The target was Oxidoreductase, FAD-binding domain protein, from Leptospira.

Target sequence: MTKFSKRAEIKNICKKNGSVIITFVSKNGPLNFLGGQYIILNSGLKTKDGKEIKRAYSIFSSDAQQEEFQICIQPVKGGIISNHIPNLAIGSELEFSGPWGKFFENPNWPKKGKFF

Starting nanobody, numbered sequentially like the target: QVQLVESGGGLVQAGGSLRLSCGASGTIDNIYTVGWYRQASGKQRELVASILSSGSTNYADSVKGRFTISRDNAKNTVYLQMNSLKPEDTAVYYCKAFGESRGRPTYYWGQGTQVTVSS

Folding the sequences together gives this model.
């Protein structure tokens, strides 16, 4: 089996209260994620050594919508990706992998126990 | 403070060509992106072309097939080859870079170079 990256197109960039919410359209059909899962985004940037710069982002949007998904970027002083992705044009395509993660924590659950 | 310097602008007849260059006045430790933007009189600045450190390029629809962005890593210089120029390409062209200076990610802008395309 050949590993490959999925592609997503930037549909919207919304800057609110110091955060940036990016809406992606999955180009490979519905993502089929569950709440609490994450993706690994390829920024399109490389280090000096030529390594791809990638970052994990929790999927910010509800899993009731599977053809689009959102991530939330918290700007970090000195952050390469947080200073790059929000400045991309609408319609830009990025590679990603996922969804990843097999379980999540809900803060409203009892302190004891987790689901799988 | 490192500054970007654009060159190669000027007056050209429609259908002509120009090559813009963007260099730096000092050292930028790592350049992640370089882009060319333009601003026509009375209009907003718009992206024309960009090149990422991966080598990926992006172009505005209005310039696709006519303009080519390229990077010479040995000279730390980025070029915009502009062919088949039209009067609507008349603008001040700016170079923008995203890179590192002393370990800090930083944006850099040039002061711009005028391109005027006569009909």

All structures and outcomes described here were computed, and none came from measurement.

## Round 1

The nanobody mutations Asp29Thr + Leu52Ile + Tyr107Arg were predicted to be harmful. They removed a negative charge from the first binding loop (CDR1), shifted a side-chain branch in CDR2 and added a positive charge to CDR3. Neither the starting nanobody nor the mutant could be placed reliably on the target, so contacts offered no explanation. The starting sequence remained the working design.

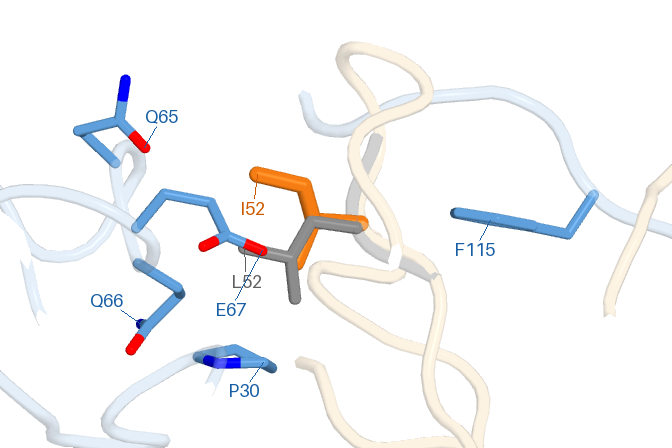
Leu52Ile is shown near target Gln65, Gln66 and Phe115, with the old binder overlaid on the new pose, the old side chain gray, the new one orange and target residues blue. In every panel, a dashed line is a polar contact in that particular model; the discussion ignores those that don't recur across predictions.

## Round 2

With Tyr32Ala + Pro105Gly, the nanobody was predicted to bind worse. CDR1 lost an aromatic ring, and CDR3 exchanged the most constrained residue for the most flexible. No dependable binding geometry emerged.

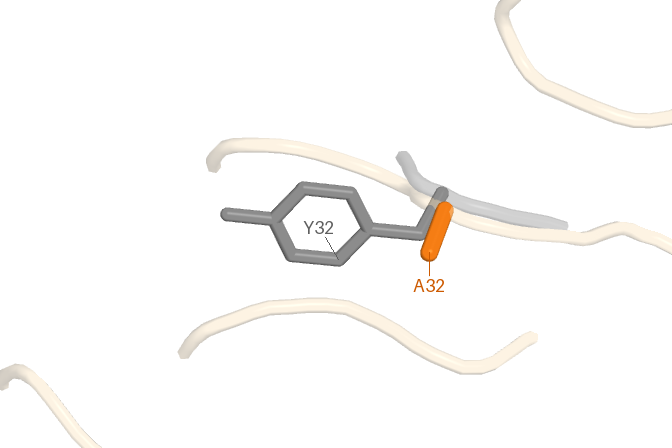
Tyr32Ala is shown in overlay, with no target residue close enough to draw.

## Round 3

Tyr32Trp + Leu52Met + Phe98Leu gave a poorer predicted binder. A larger ring in CDR1, a more flexible chain in CDR2 and a smaller one in CDR3 redistributed nonpolar bulk, but the placement stayed uncertain.

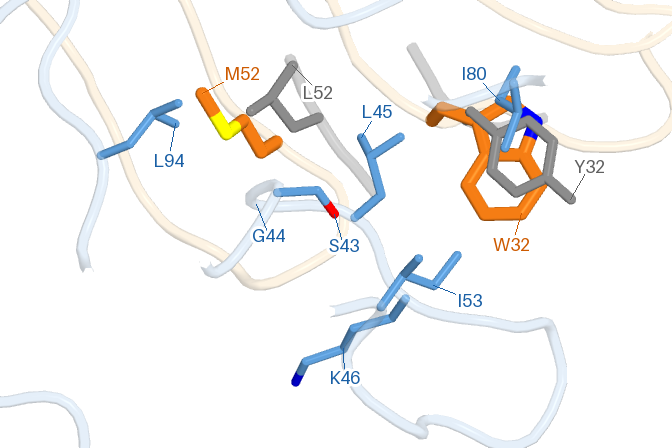
Tyr32Trp and Leu52Met appear with target Gly44, Leu45, Ile53 and Ile80.

## Round 4

The predicted effect of Thr33Ile + Tyr107Leu was negative. Both mutations replaced hydroxyl-bearing side chains with hydrocarbon. Such groups generally help when buried, but the model was too uncertain to show whether they were.

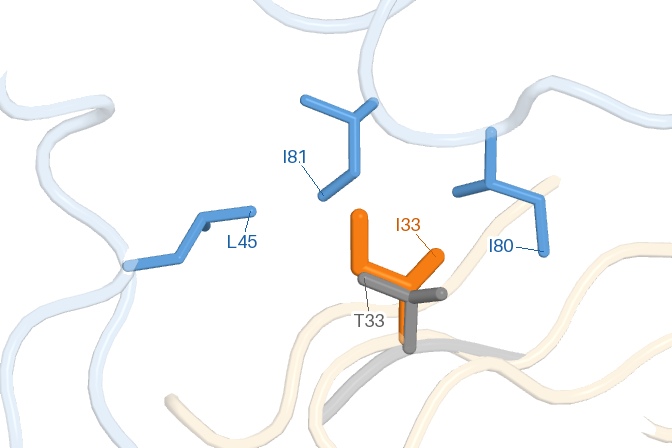
An overlay shows Thr33Ile beside target Leu45, Ile80 and Ile81.

## Round 5

Tyr32Pro + Glu100Gln + Tyr107Phe was predicted to be harmful. The mutations restricted the CDR1 backbone and removed a charge and a hydroxyl from CDR3. Without trustworthy contacts, the loss could not be traced to any of them.

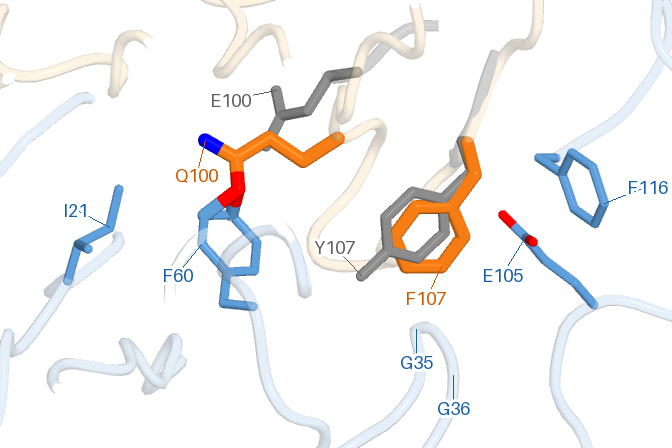
Tyr107Phe and Glu100Gln are overlaid near target Ile21, Phe60, Glu105 and Phe116.

## Round 6

The Asn30Asp + Ser53Leu + Phe98Tyr mutant was predicted to bind worse. CDR1 gained an acid, CDR2 traded a small hydrogen-bonding side chain for a nonpolar one, and CDR3 gained a hydroxyl. Its binding site remained unresolved.

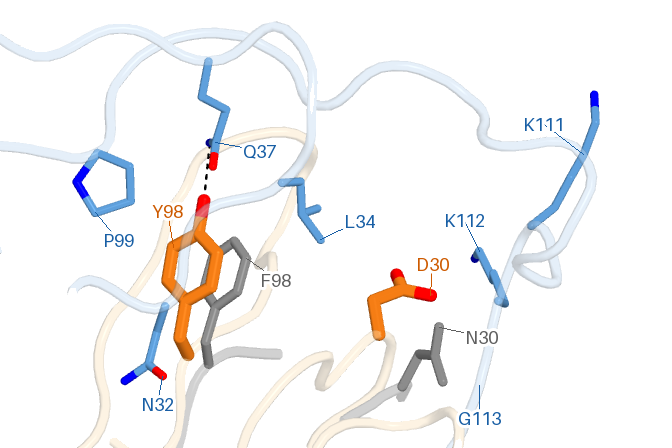
Phe98Tyr and Asn30Asp are overlaid near target Leu34, Gln37, Lys111 and Lys112.

## Round 7

Ser53Tyr + Ser54Arg had a negative predicted effect. Two adjacent small residues in CDR2 became bulky, one of them positively charged. Whether they crowded the target could not be judged from so doubtful a complex.

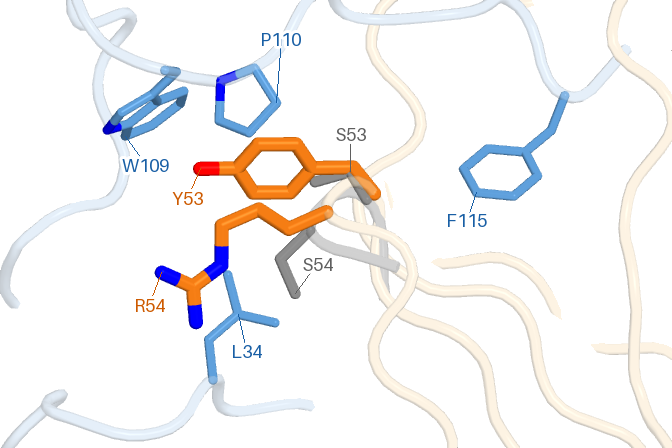
An overlay shows Ser53Tyr and Ser54Arg with target Leu34, Trp109 and Phe115.

## Round 8

Combining Tyr32Phe + Thr33Gln + Pro105Tyr produced a poorer predicted binder. CDR1 lost two hydroxyls and gained an amide, while CDR3 acquired another aromatic ring. The nanobody still lacked a credible orientation.

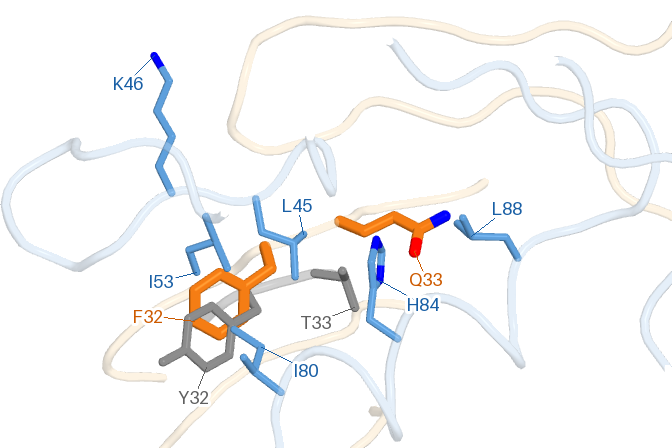
Tyr32Phe and Thr33Gln appear with target Leu45, Ile53, Ile80 and His84.

## Round 9

Thr33Ile + Ser54Asn + Tyr107His was predicted to be harmful. It made CDR1 more hydrophobic, put an amide in CDR2 and shrank a CDR3 ring. No reliable contacts distinguished their contributions.

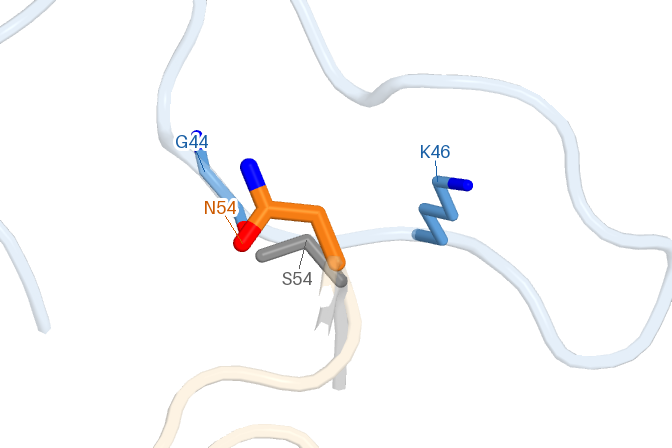
Ser54Asn is shown beside target Gly44 and Lys46.

## Round 10

For Asn30Asp + Tyr32Ile + Tyr107Val, the predicted effect was negative. Alongside the added acid, two tyrosines became branched side chains unable to form hydrogen bonds. Their partners on the target could not be established.

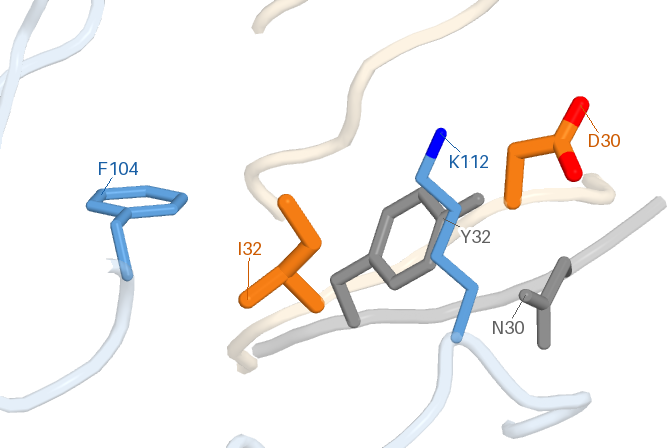
Tyr32Ile and Asn30Asp are overlaid near target Phe104 and Lys112.

## Round 11

A nanobody carrying Tyr32Leu + Ser53Lys + Phe98Gln was predicted to bind worse. It gave up aromatic rings in CDR1 and CDR3 and gained a positive charge in CDR2, without settling into a convincing complex.

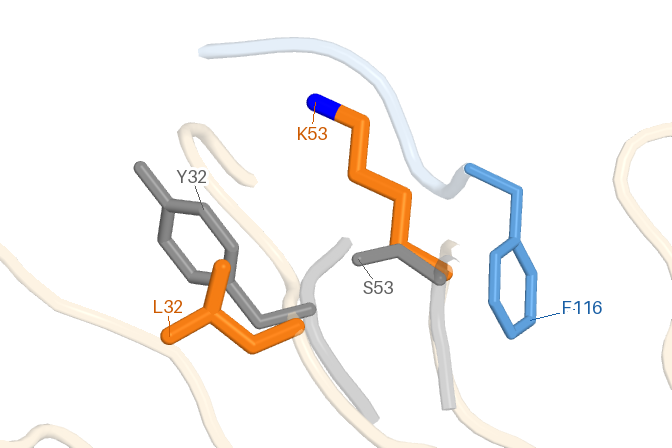
An overlay shows Tyr32Leu and Ser53Lys with target Phe116.

## Round 12

Asn30Asp + Glu100Arg + Tyr107Arg yielded a poorer predicted binder. CDR3 became considerably more positive and CDR1 more negative. Charges usually need well-placed partners to repay their removal from water, and none could be identified with confidence.

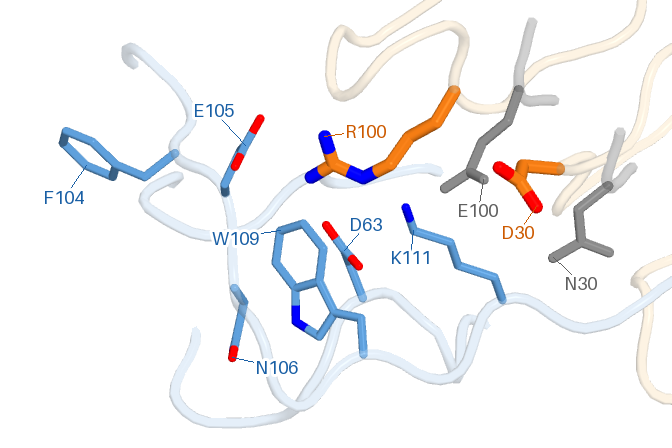
Glu100Arg and Asn30Asp are overlaid near target Asp63, Glu105, Trp109 and Lys111.

## Round 13

The predicted effect of Ser54Ile + Phe98Ala + Pro105Leu was negative. Branched hydrocarbon entered CDR2 and CDR3, while the ring at position 98 was removed. The interface was too ill-defined to explain the result.

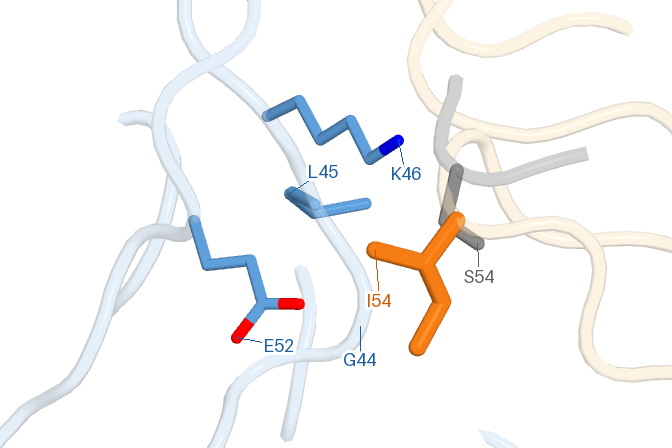
Ser54Ile appears with target Gly44, Leu45, Lys46 and Glu52.

## Round 14

Asp29Glu + Leu52Gly + Phe98Gly was predicted to be harmful. It lengthened a CDR1 acid and deleted two hydrophobic side chains, possibly loosening CDR2 and CDR3. Placement was again unreliable, and the starting sequence was still the working design.

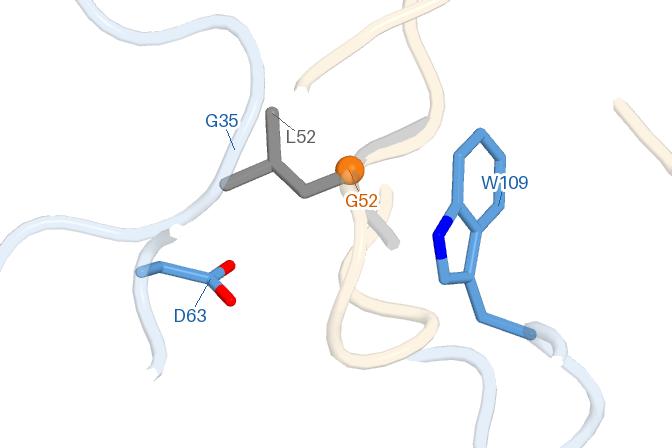
An overlay shows Leu52Gly with target Gly35, Asp63 and Trp109.

## Round 15

With Ser54Asn + Pro105Val, the nanobody was predicted to bind better, and both mutations entered the working design. A defined interface now appeared. In CDR2, Asn54 formed a backbone-to-backbone hydrogen bond with target Gly44 and rested against both that residue and target Lys46. In CDR3, Val105 lay against target Gly78 and Ile80, a plausible setting for a compact nonpolar side chain.

Neither mutation could be credited alone. A backbone hydrogen bond does not specifically require asparagine, and Ser54Asn had been part of the poorer combination in round 9.

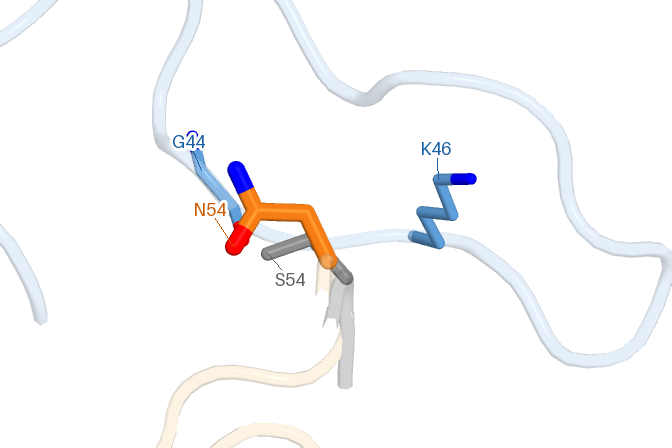
Ser54Asn is shown beside target Gly44 and Lys46.

## Round 16

The modelled interface deteriorated with Asp29Tyr + Tyr107His, and the pair was discarded. In CDR1, Asp29 had only grazed target Lys48, whereas Tyr29 packed against it and formed a hydrogen bond. Binder Asn58 also gained packing and a hydrogen bond with target Ser92.

In CDR3, however, Tyr107 had hydrogen-bonded to target Asn87 and the backbone of target Asn83, and the shorter His107 scarcely reached either. That loss may have outweighed the gains in this combination.

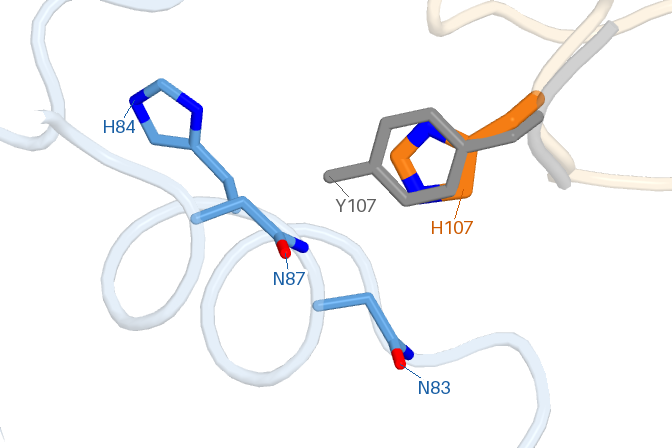
Tyr107His appears with target Asn83, His84 and Asn87.

## Round 17

Asn58Phe + Thr106Gly + Tyr107His gave a better predicted binder, which became the working design. In CDR2, Asn58 had made marginal contact with target Ala89, while Phe58 packed against it, as suits a nonpolar ring beside a methyl group. Binder position 106 had no consistent target contact before or after. His107 again gave up the tyrosine's hydrogen bonds to target Asn83 and Asn87, and binder Val105 lost its packing against target Ile80.

Because Tyr107His occurred in both poorer and better combinations, the new ring or the glycine's backbone freedom seemed a likelier source of the gain, although neither was tested alone.

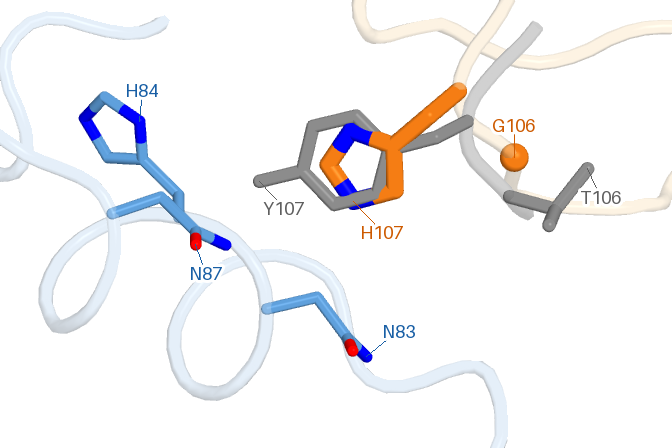
Tyr107His and Thr106Gly appear with target Asn83, His84 and Asn87.

## Round 18

Asp29Tyr + Val34Thr + Gly99Leu was predicted to be helpful, and all three mutations were carried forward. Where Asp29 had merely brushed target Lys48, Tyr29 packed against it and hydrogen-bonded to it through the binder's backbone. The long hydrocarbon stem of a lysine can support an aromatic ring, which may explain the closer contact despite the lost negative charge.

Binder positions 34 in CDR1 and 99 in CDR3 made no persistent target contact in either form, so any contribution was probably indirect, perhaps through loop shape. Binder Val105 lost its packing against target Gly78. Since Asp29Tyr had also featured in round 16, its new contacts did not by themselves guarantee a gain.

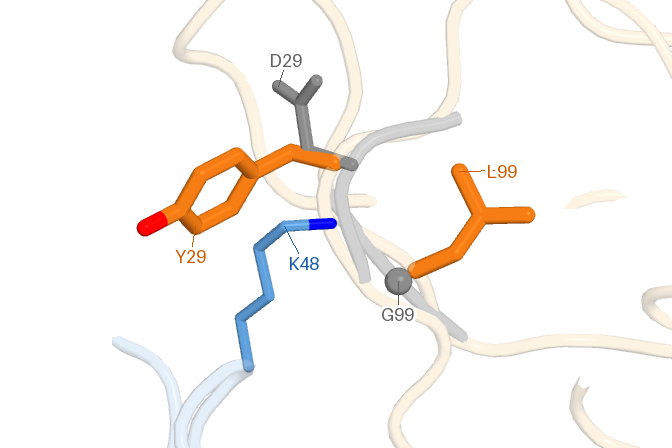
Asp29Tyr and Gly99Leu are shown with target Lys48.

## Round 19

With Tyr32Phe + Asn54Leu + Phe98Tyr, the modelled interface deteriorated, leaving the working design unchanged. In CDR1, Phe32 retained the tyrosine's contacts with target Leu45, Ile53 and Ile80. In CDR2, Leu54 kept the backbone hydrogen bond and packing of Asn54 and additionally reached target Leu45 and Glu52. In CDR3, Tyr98 still lay against target Asn83 and His84, but exchanged packing against target Ile80 for a hydrogen bond to its backbone.

Losing that nonpolar contact, or placing leucine beside an acid, may have been costly, but the three mutations were not separated. Additional contacts did not ensure better predicted binding.

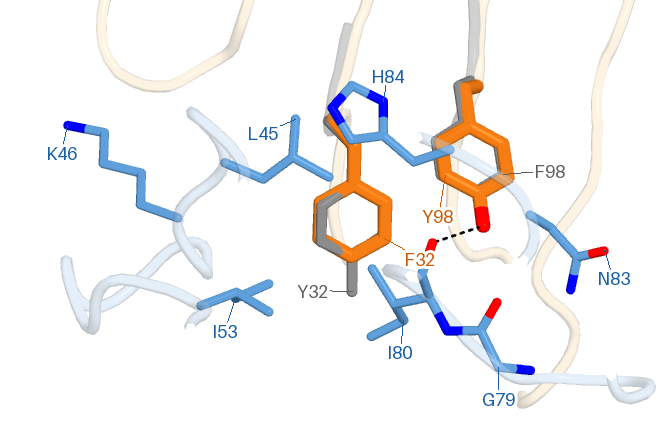
Phe98Tyr and Tyr32Phe appear with target Leu45, Ile53, Ile80, Asn83 and His84.

## The final design and the target's preferences

The best design came from round 18 and was predicted to bind far better than the start, with a confidently modelled interface. It carried Asp29Tyr + Val34Thr + Ser54Asn + Asn58Phe + Gly99Leu + Pro105Val + Thr106Gly + Tyr107His.

Final sequence: QVQLVESGGGLVQAGGSLRLSCGASGTIYNIYTTGWYRQASGKQRELVASILSNGSTFYADSVKGRFTISRDNAKNTVYLQMNSLKPEDTAVYYCKAFLESRGRVGHYWGQGTQVTVSS

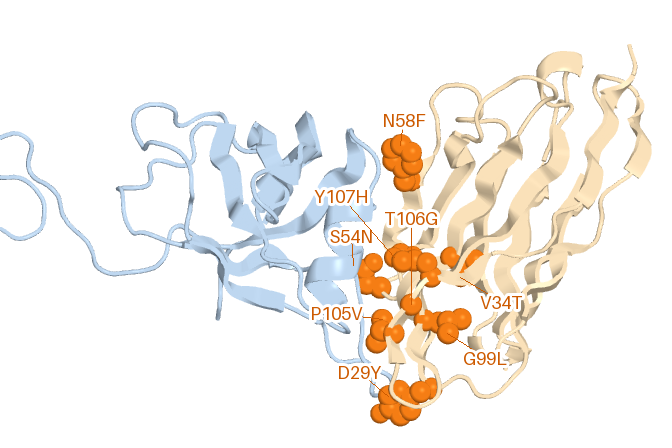
The final complex is shown with the target pale blue, the binder pale orange and side chains that differ from the start as orange spheres.

The predictions favored nonpolar packing around target Ile80. Binder Tyr32 covered it together with target Leu45 and Ile53, while binder Phe98 spanned it and target Asn83 and His84. Hydrophobic side chains also suited binder positions 52 and 58, with leucine against target Gly44 and His84, and phenylalanine against target Ala89. In the final model, binder Val105 met target Ile80, and binder His107 hydrogen-bonded to the backbone of target Asn83 and leaned on target Asn87, though these contacts varied between models.

Along the target loop from Gly44 to Lys48, the predictions favored hydrogen bonding: small polar side chains at binder positions 30 and 53 for the backbone of target Lys46, the backbone of binder Asn54 for target Gly44, and binder Tyr29, which also supplied packing, for target Lys48.

Every combination that replaced binder Asn30, Tyr32, Leu52, Ser53 or Phe98 was predicted to bind worse. Although no mutation was tested alone, the predictions favored keeping these residues and avoiding changes that strip their hydrophobic bulk or put charged or large side chains at positions 30 and 53.